Q: The target is an Astrithrvirus peptidase C51 domain-containing protein, possibly a single domain of it.

Target sequence: MMHDKAAEYIGINAERKRGLMNYYNENCARFVKPSRRYYIKDGDNWCAMFTSVIANMYGLSPDQFPYEVSVGEQVKLARQMGIYTANMELAKPDDLIIFDWQGVNGWPDHVGFIKEIKNGVITTIEGNYKGTVGGRIIAMNSKFINGVIRL

Starting nanobody, numbered sequentially: QVQLQESGGGLVQAGGSLRLSCAASGGTSSLIYMAWFRQAPGKAREFAAGIYWISGSTDYEDSVKGRFTISRDNAKNTMYLQMNSLKPEDTAVYYCAAIKDGSAFFSFTEEDYDYWGKGTQVTVSS

Computed backbone of the complex, before any changes:
Amino acid sequence: MMHDKAAEYIGINAERKRGLMNYYNENCARFVKPSRRYYIKDGDNWCAMFTSVIANMYGLSPDQFPYEVSVGEQVKLARQMGIYTANMELAKPDDLIIFDWQGVNGWPDHVGFIKEIKNGVITTIEGNYKGTVGGRIIAMNSKFINGVIRL
Amino acid sequence: QVQLQESGGGLVQAGGSLRLSCAASGGTSSLIYMAWFRQAPGKAREFAAGIYWISGSTDYEDSVKGRFTISRDNAKNTMYLQMNSLKPEDTAVYYCAAIKDGSAFFSFTEEDYDYWGKGTQVTVSS
């Protein structure tokens, strides 16, 4: 499963992080429309890039996965593809969970993979969590959840 | 800041019962999981029982399953551990622990718990 591939990267250092960025630029950026195409750089937020790298390694086509480096643009693309929902009852493992930690203006600011949904809580695998790949536990009804991208 | 306070520990004879309480205070609306850990003399601290705060679902370590019952009272922000059929090997310091919403998380190991009580001694005499 994609979240299992993502979990292989838990705790990576800065050099391995740059390796993932290079992978994105070489293998994933080409799937983004030329007008939106951006080559990710050291110092950029990379949670959406991480999801794109994992999806590419897993073999998802751009018809199946919203390749992007920006969480906001990834959600916009997912809406155009008809695979975004705010209804958390539809969420499943391997879906992308979208966060809005700011809680203001409704703009999404972080993304990760759902690993497990059990007993009213969600566990995740996320890129750029405390500077590395890590996970969190969050209530399914948390105010910090924007929604999910169904994959 | 969440604070956890255990109570109800003491001395009991083998076969007896004891009920532990853990009162939570301060920003408790963010709690999603609470657990009892125990540390026997000379041993590592280990998980005994846990409860999902939202759903009420419970987990038990095999050595206590069927003898211990974890429960909660959301109105009082209090978790309980009813310990029946106590054995001398249940002698330990029992710690209350909690996980908050959005916490860093790996596998319900000690590092995943954000808040800890000071512990309460349970002694089971033969």
């Amino acid at each position: 499963m994609m979240h299992d591939k993502a979990a292989e990267y838990i705790g990576i250092n800065a050099e391995r992080k740059r390796g993932l960025m290079n992978y994105y630029n070489e293998n994933c950026a080409r799937f983004v429309k030329p007008s939106r195409r951006y080559y990710i750089k050291d110092g950029d937020n990379w949670c959406a890039m991480f999801t794109s790298v994992i999806a590419n390694m897993y073999g998802l086509s751009p018809d199946q996965f919203p390749y992007e480096v920006s969480v906001g643009e990834q959600v916009k693309l997912a809406r155009q593809m008809g695979i975004y929902t705010a209804n958390m009852e539809l969420a499943k493992p391997d879906d992308l969970i979208i966060f809005d930690w700011q809680g203001v203006n409704g703009w999404p600011d972080h993304v990760g993979f759902i690993k497990e949904i059990k007993n009213g809580v969600i566990t995740t695998i996320e890129g750029n969590y405390k500077g590395t790949v890590g996970g969190r536990i969050i209530a399914m009804n948390s105010k910090f959840i924007n929604g999910v991208i169904r994959l | 800041q969440v604070q956890l306070q255990e109570s109800g520990g003491g001395l009991v004879q083998a076969g007896g019962s004891l009920r532990l309480s853990c009162a939570a205070s301060g920003g408790t609306s963010s709690l999603i999981y609470m657990a009892w850990f125990r540390q026997a003399p000379g041993k590592a601290r280990e998980f005994a029982a846990g409860i999902y705060w939202i759903s009420g679902s419970t987990d038990y370590e095999d050595s206590v399953k069927g003898r211990f019952t974890i429960s909660r009272d959301n109105a009082k922000n209090t978790m309980y551990l009813q310990m029946n059929s106590l054995k001398p090997e249940d002698t330990a310091v029992y710690y209350c622990a909690a996980i908050k919403d959005g916490s860093a998380f790996f596998s319900f190991t000690e590092e995943d718990y954000d808040y800890w009580g000071k512990g309460t001694q349970v002694t089971v005499s033969s």

A: Every structure and binding outcome here is computed rather than measured.

Q: Binder I32 in CDR1 packs against target V121 and I137. In CDR3, S103 shares a backbone hydrogen bond with target I137, and F106 grazes target I10 and K115. Does I32→P/S103→T/F106→Y bring stronger binding?

A: No, predicted binding weakens sharply, with no reliable pose. Proline or branched threonine may distort the contact loops.

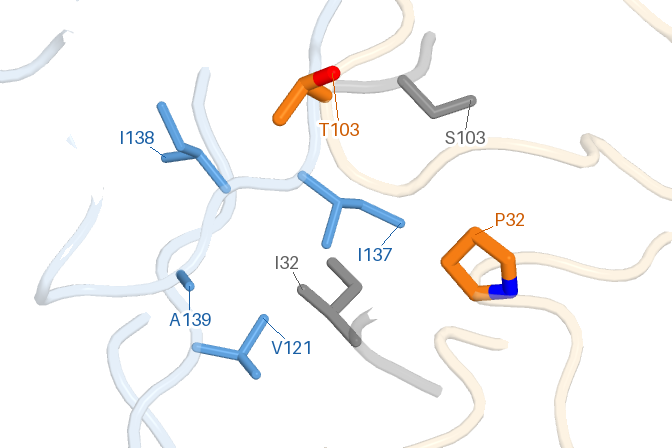
S103→T and I32→P near target V121 and I137–A139, with old side chains gray, new ones orange and target residues blue. The close-ups each come from a single predicted structure, whose polar contacts are dashed; the text goes by what most predictions agree on, which may be fewer bonds.

Q: I can only afford improvements. Binder F105 lies against target T123, R136 and I137, its backbone bonded to G135. Does F105→L qualify?

A: It doesn't; predicted binding goes down, and the placement is uncertain. Leucine may cover this patch less well here.

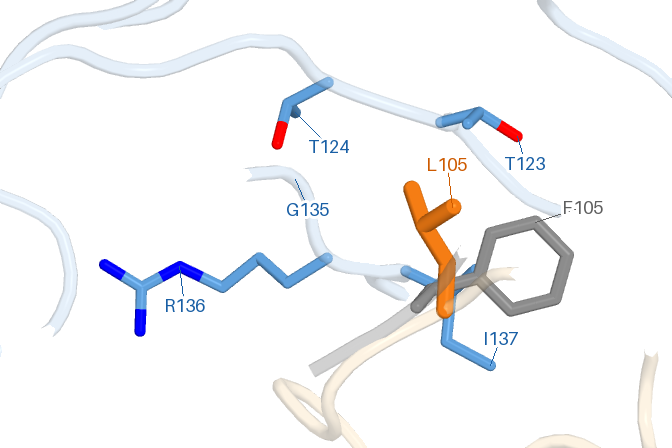
F105→L beside target T123 and G135–I137.

Q: In CDR2, Y52 contacts target N119 and V121, and S55 contacts N119. What's the verdict on Y52→D/S55→T/S103→L?

A: Unfavourable, with much weaker predicted binding and no dependable pose. Aspartate may be a poor neighbour for the target's nonpolar V121, though the changes cannot be separated.

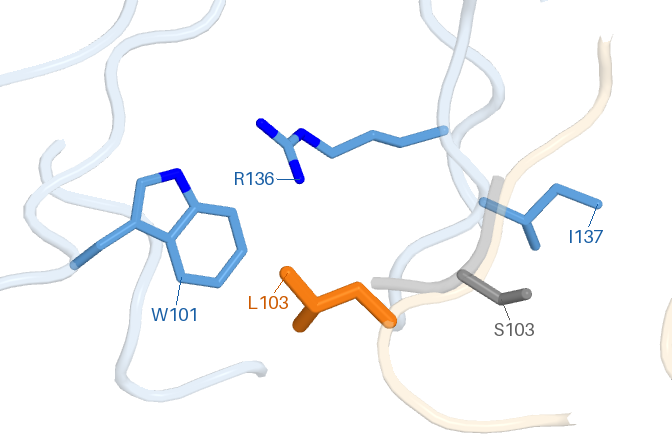
S103→L near target W101, R136 and I137.

Q: Binder D101 in CDR3 touches target I138 and hydrogen-bonds to S142 and the A139 backbone. Does Y52→Q/D101→T/S103→L/F105→H tighten or loosen the modelled complex?

A: It loosens it greatly, leaving no clear pose. Losing the carboxylate and replacing two packing rings with more polar groups could each contribute.

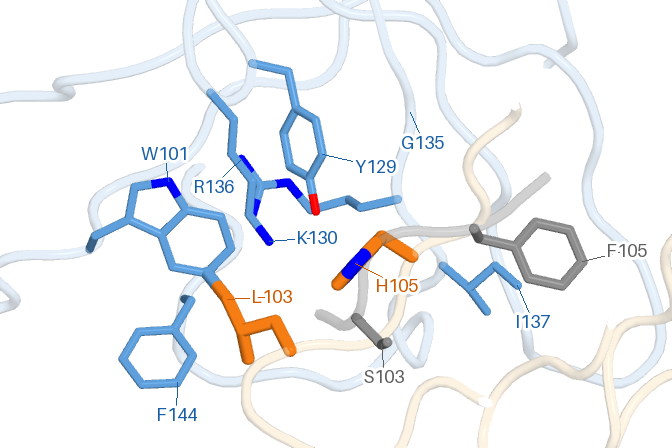
F105→H and S103→L among target W101, Y129 and G135–I137.

Q: Binder A104 rests on target Y129 and hydrogen-bonds to it through its own backbone, while L31 and S107 have no lasting contacts. Following L31→I/S103→G/A104→S/S107→L, how does the binder compare?

A: It is predicted to bind better and becomes the incumbent. G103 and S104 preserve the earlier contacts, and I31 and L107 add none. Binder I32 now also reaches target I138 and A139, and Y52 reaches I137. Glycine's flexibility may help the loops settle, but no change is isolated.

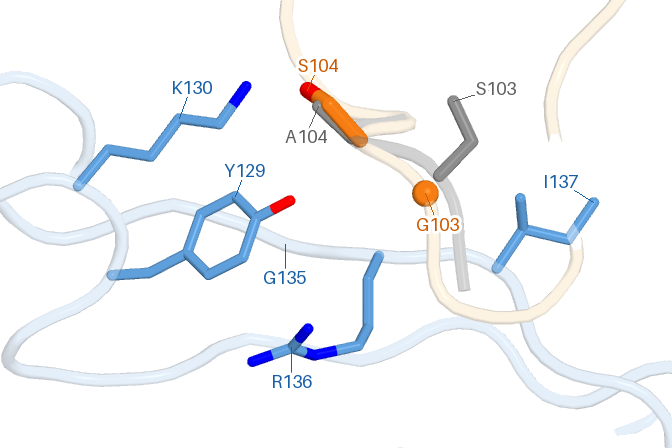
A104→S and S103→G beside target Y129 and G135–I137.

Q: The incumbent's F105 has its original contacts. Would ordering F105→L on this background give me a better binder?

A: No, a much worse one is predicted. Leucine holds target T123, G135 and R136 but loses I137. Binder Y52 leaves target N119 and I137, and S57 loses its bond to N119. Binder I99 gains target I137 and D112 forms a salt bridge with K130, apparently without compensating.

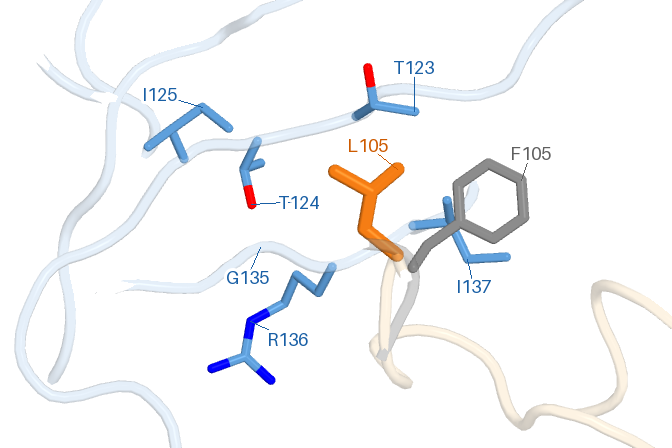
F105→L beside target T123–I125 and G135–I137.

Q: Binder I32 covers target V121 and I137–A139, S55 bonds to the N119 backbone, and I99 in CDR3 brushes I137. Does I32→F/S55→R/I99→V strengthen binding?

A: No, predicted binding falls steeply, with no trustworthy pose. Phenylalanine or arginine may be too bulky for these sites.

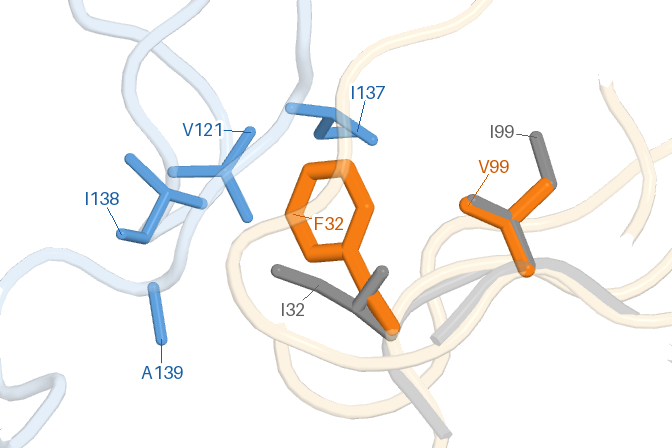
I32→F and I99→V, overlaid on the earlier pose, near target V121 and I137–A139.

Q: Binder S55 and F105 sit as before, and D112 in CDR3 has no stable partner. Does S55→G/F105→L/D112→E earn a place in my budget?

A: It does; predicted binding goes up, making this the incumbent. E112 forms a salt bridge with target K130, L105 bonds to G135 and packs against it and R136, and G55 only skims N119. Binder I54 gains target V121 and I99 gains I137, while Y52 and S57 stop packing against N119, and S104 against Y129. Since leucine alone hurt, glutamate's longer reach or glycine's freedom may make the difference.

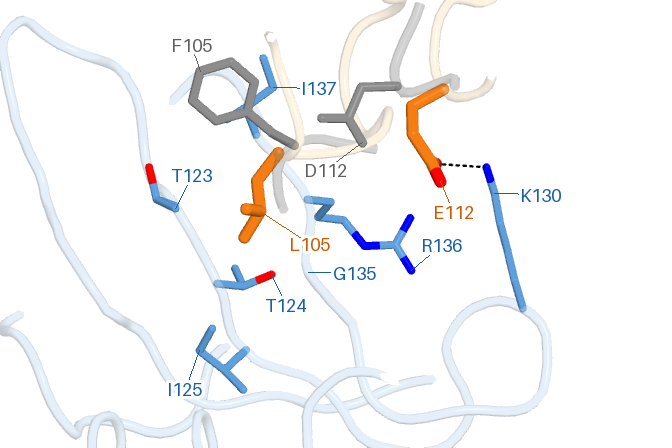
F105→L and D112→E with target K130 and G135–I137.

Q: Binder Y52 now only grazes target I137, with G55 and L105 as just described. What's the verdict on Y52→V/G55→T/L105→F?

A: Unfavourable: predicted binding is far weaker. F105 recovers target T123, T55 packs against N119, and V52 just reaches V121. However, binder I54 loses target G120, I99 loses I137, and S57 loses its N119 bond. The altered CDR2 may seat less well.

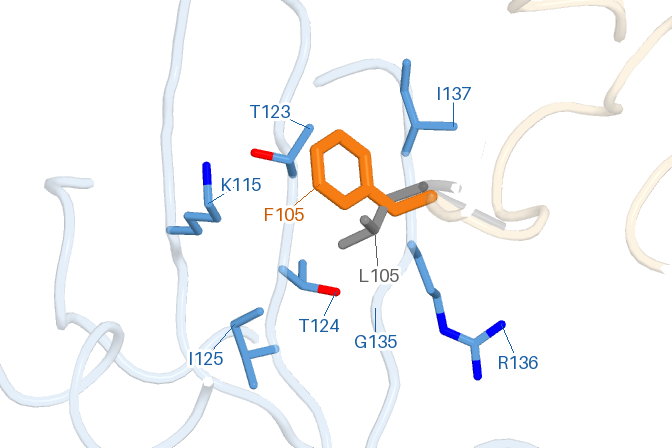
L105→F near target T123–I125 and G135–I137.

Q: Binder I32 retains its patch, Y33 brushes target I137, and I54 covers G120, V121 and A139. Binder G102's backbone bonds to target R136 and I137. Does I32→L/Y33→I/I54→L/G102→R tighten or loosen the modelled complex?

A: It loosens it markedly, and no pose is convincing. A side chain at 102 could crowd the backbone pairing, and the leucines may fit differently from isoleucine.

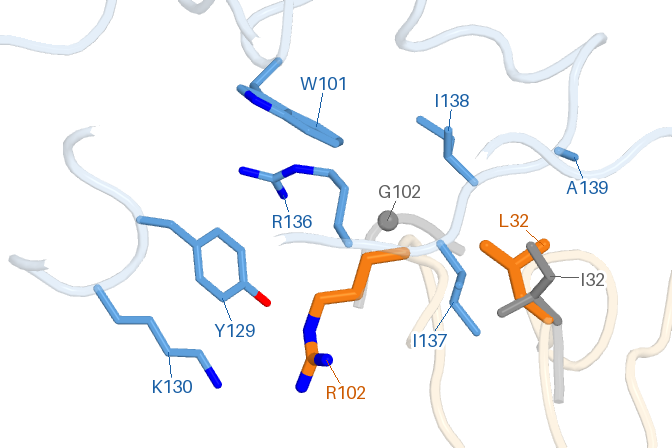
G102→R and I32→L, overlaid on the earlier pose, near target W101 and R136–A139.

Q: Binder I99 packs against target I137, with I54 and G102 unchanged. Following I54→S/I99→M/G102→D, how does binding compare with the incumbent's?

A: It is predicted to be much worse, without a settled pose. Serine gives up nonpolar surface. Both charges at 102 have now fared badly, suggesting limited room, though each came with other changes.

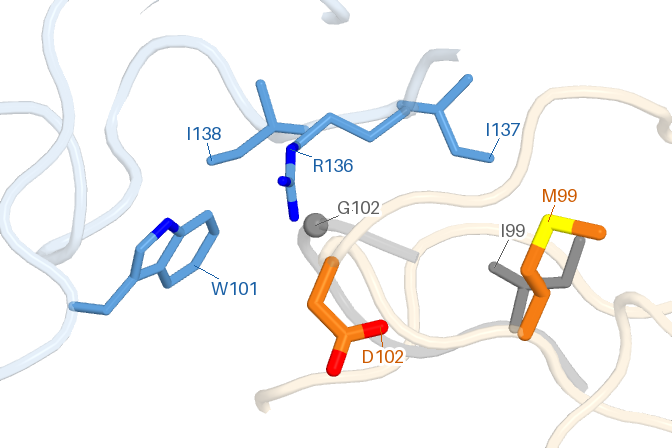
G102→D and I99→M, overlaid on the earlier pose, near target W101 and R136–I138.

Q: Binder D101 still hydrogen-bonds to target S142 and the A139 backbone. Would ordering D101→L give me a better binder?

A: No, the prediction is far worse, with no reliable pose. Leucine's side chain cannot accept either bond, so this lone change suggests that aspartate anchors the loop.

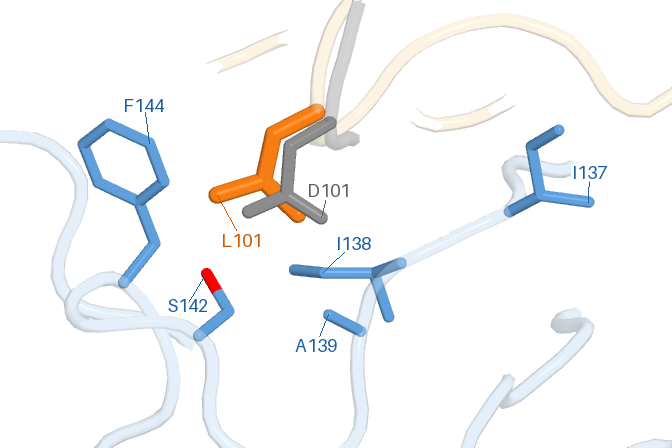
D101→L, overlaid on the earlier pose, near target A139, S142 and F144.

Q: Binder F108 in CDR3 has no persistent target contact. Does F108→K bring stronger binding?

A: Yes, stronger binding is predicted, and this becomes the incumbent. Lysine makes no lasting contact either, so contacts don't explain the gain.

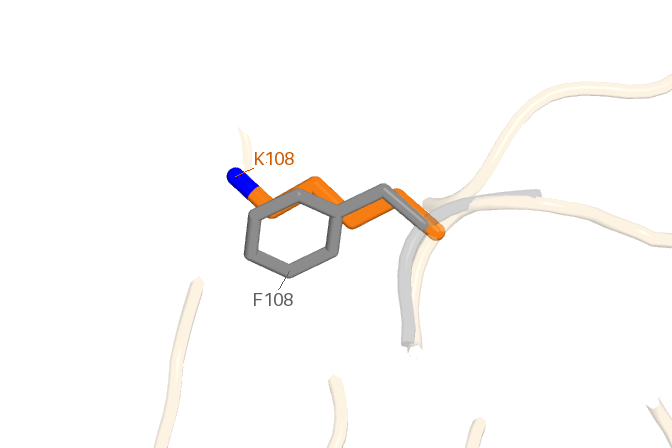
F108→K, with no target residue close enough to draw.

Q: Binder Y33 skims target I137, Y52 packs against V121 and I137, S57 bonds to N119, and G103 pairs with the I137 backbone. Is Y33→F/Y52→F/S57→N/G103→S worth my budget?

A: It isn't; predicted binding drops heavily, and the pose is unresolved. Serine at 103 was compatible with the starting pose, so the lost tyrosine hydroxyls or larger asparagine may matter.

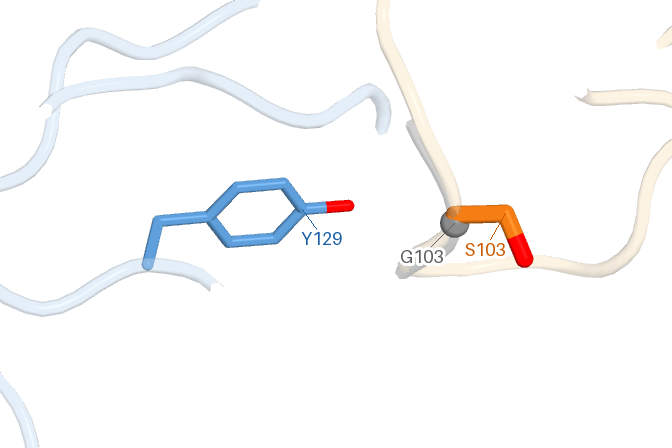
G103→S near target Y129.

Q: Binder S104's backbone bonds to target Y129, L105 lies against G135 and R136, and Y52 is unchanged. What's the verdict on Y52→F/S104→Q/L105→K?

A: Unfavourable, with far weaker predicted binding and no credible pose. Lysine may be repelled by target R136, and glutamine may crowd Y129.

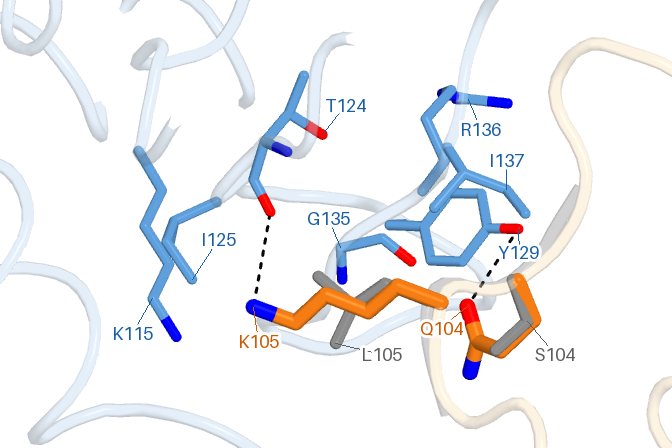
L105→K and S104→Q near target Y129 and G135–I137.

Q: Which design is best overall?

A: The one carrying L31→I/S55→G/S103→G/A104→S/F105→L/S107→L/F108→K/D112→E. It is predicted to bind far better than the start, with a confidently modelled interface.

Final sequence: QVQLQESGGGLVQAGGSLRLSCAASGGTSSIIYMAWFRQAPGKAREFAAGIYWIGGSTDYEDSVKGRFTISRDNAKNTMYLQMNSLKPEDTAVYYCAAIKDGGSLFLKTEEEYDYWGKGTQVTVSS

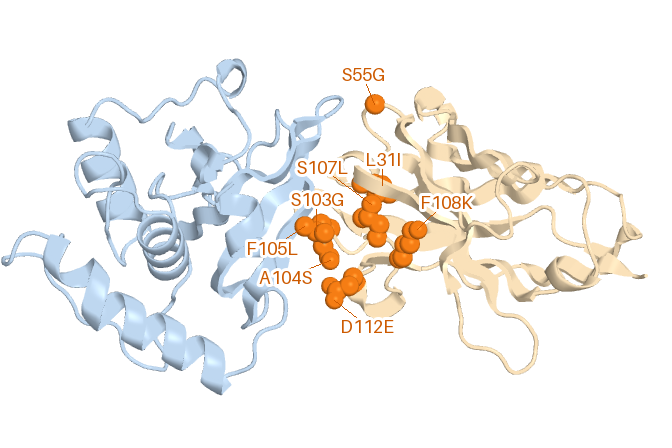
The final complex, with target pale blue, binder pale orange and changed side chains as orange spheres.

Q: What does this target want from a binder?

A: The predictions favour CDR3 backbone pairing with the target's G135–I137 strand: glycines at 102 and 103, a small residue at 104 beside target Y129, and a nonpolar one at 105, where leucine helps only in combination. They favour isoleucines at binder 32, 54 and 99, with Y52, over the target's V121 and I137–A139 patch.

Around that core, binder D101 bonds to target A139 and S142, S57 to N119, and E112 pairs with K130. Lysine is preferred to phenylalanine at binder 108, for unclear reasons.

The clearest thing to avoid is a nonpolar replacement for binder D101. Variants that add bulk at 102–104 or replace Y52 also fare poorly, although that evidence comes only from combined changes.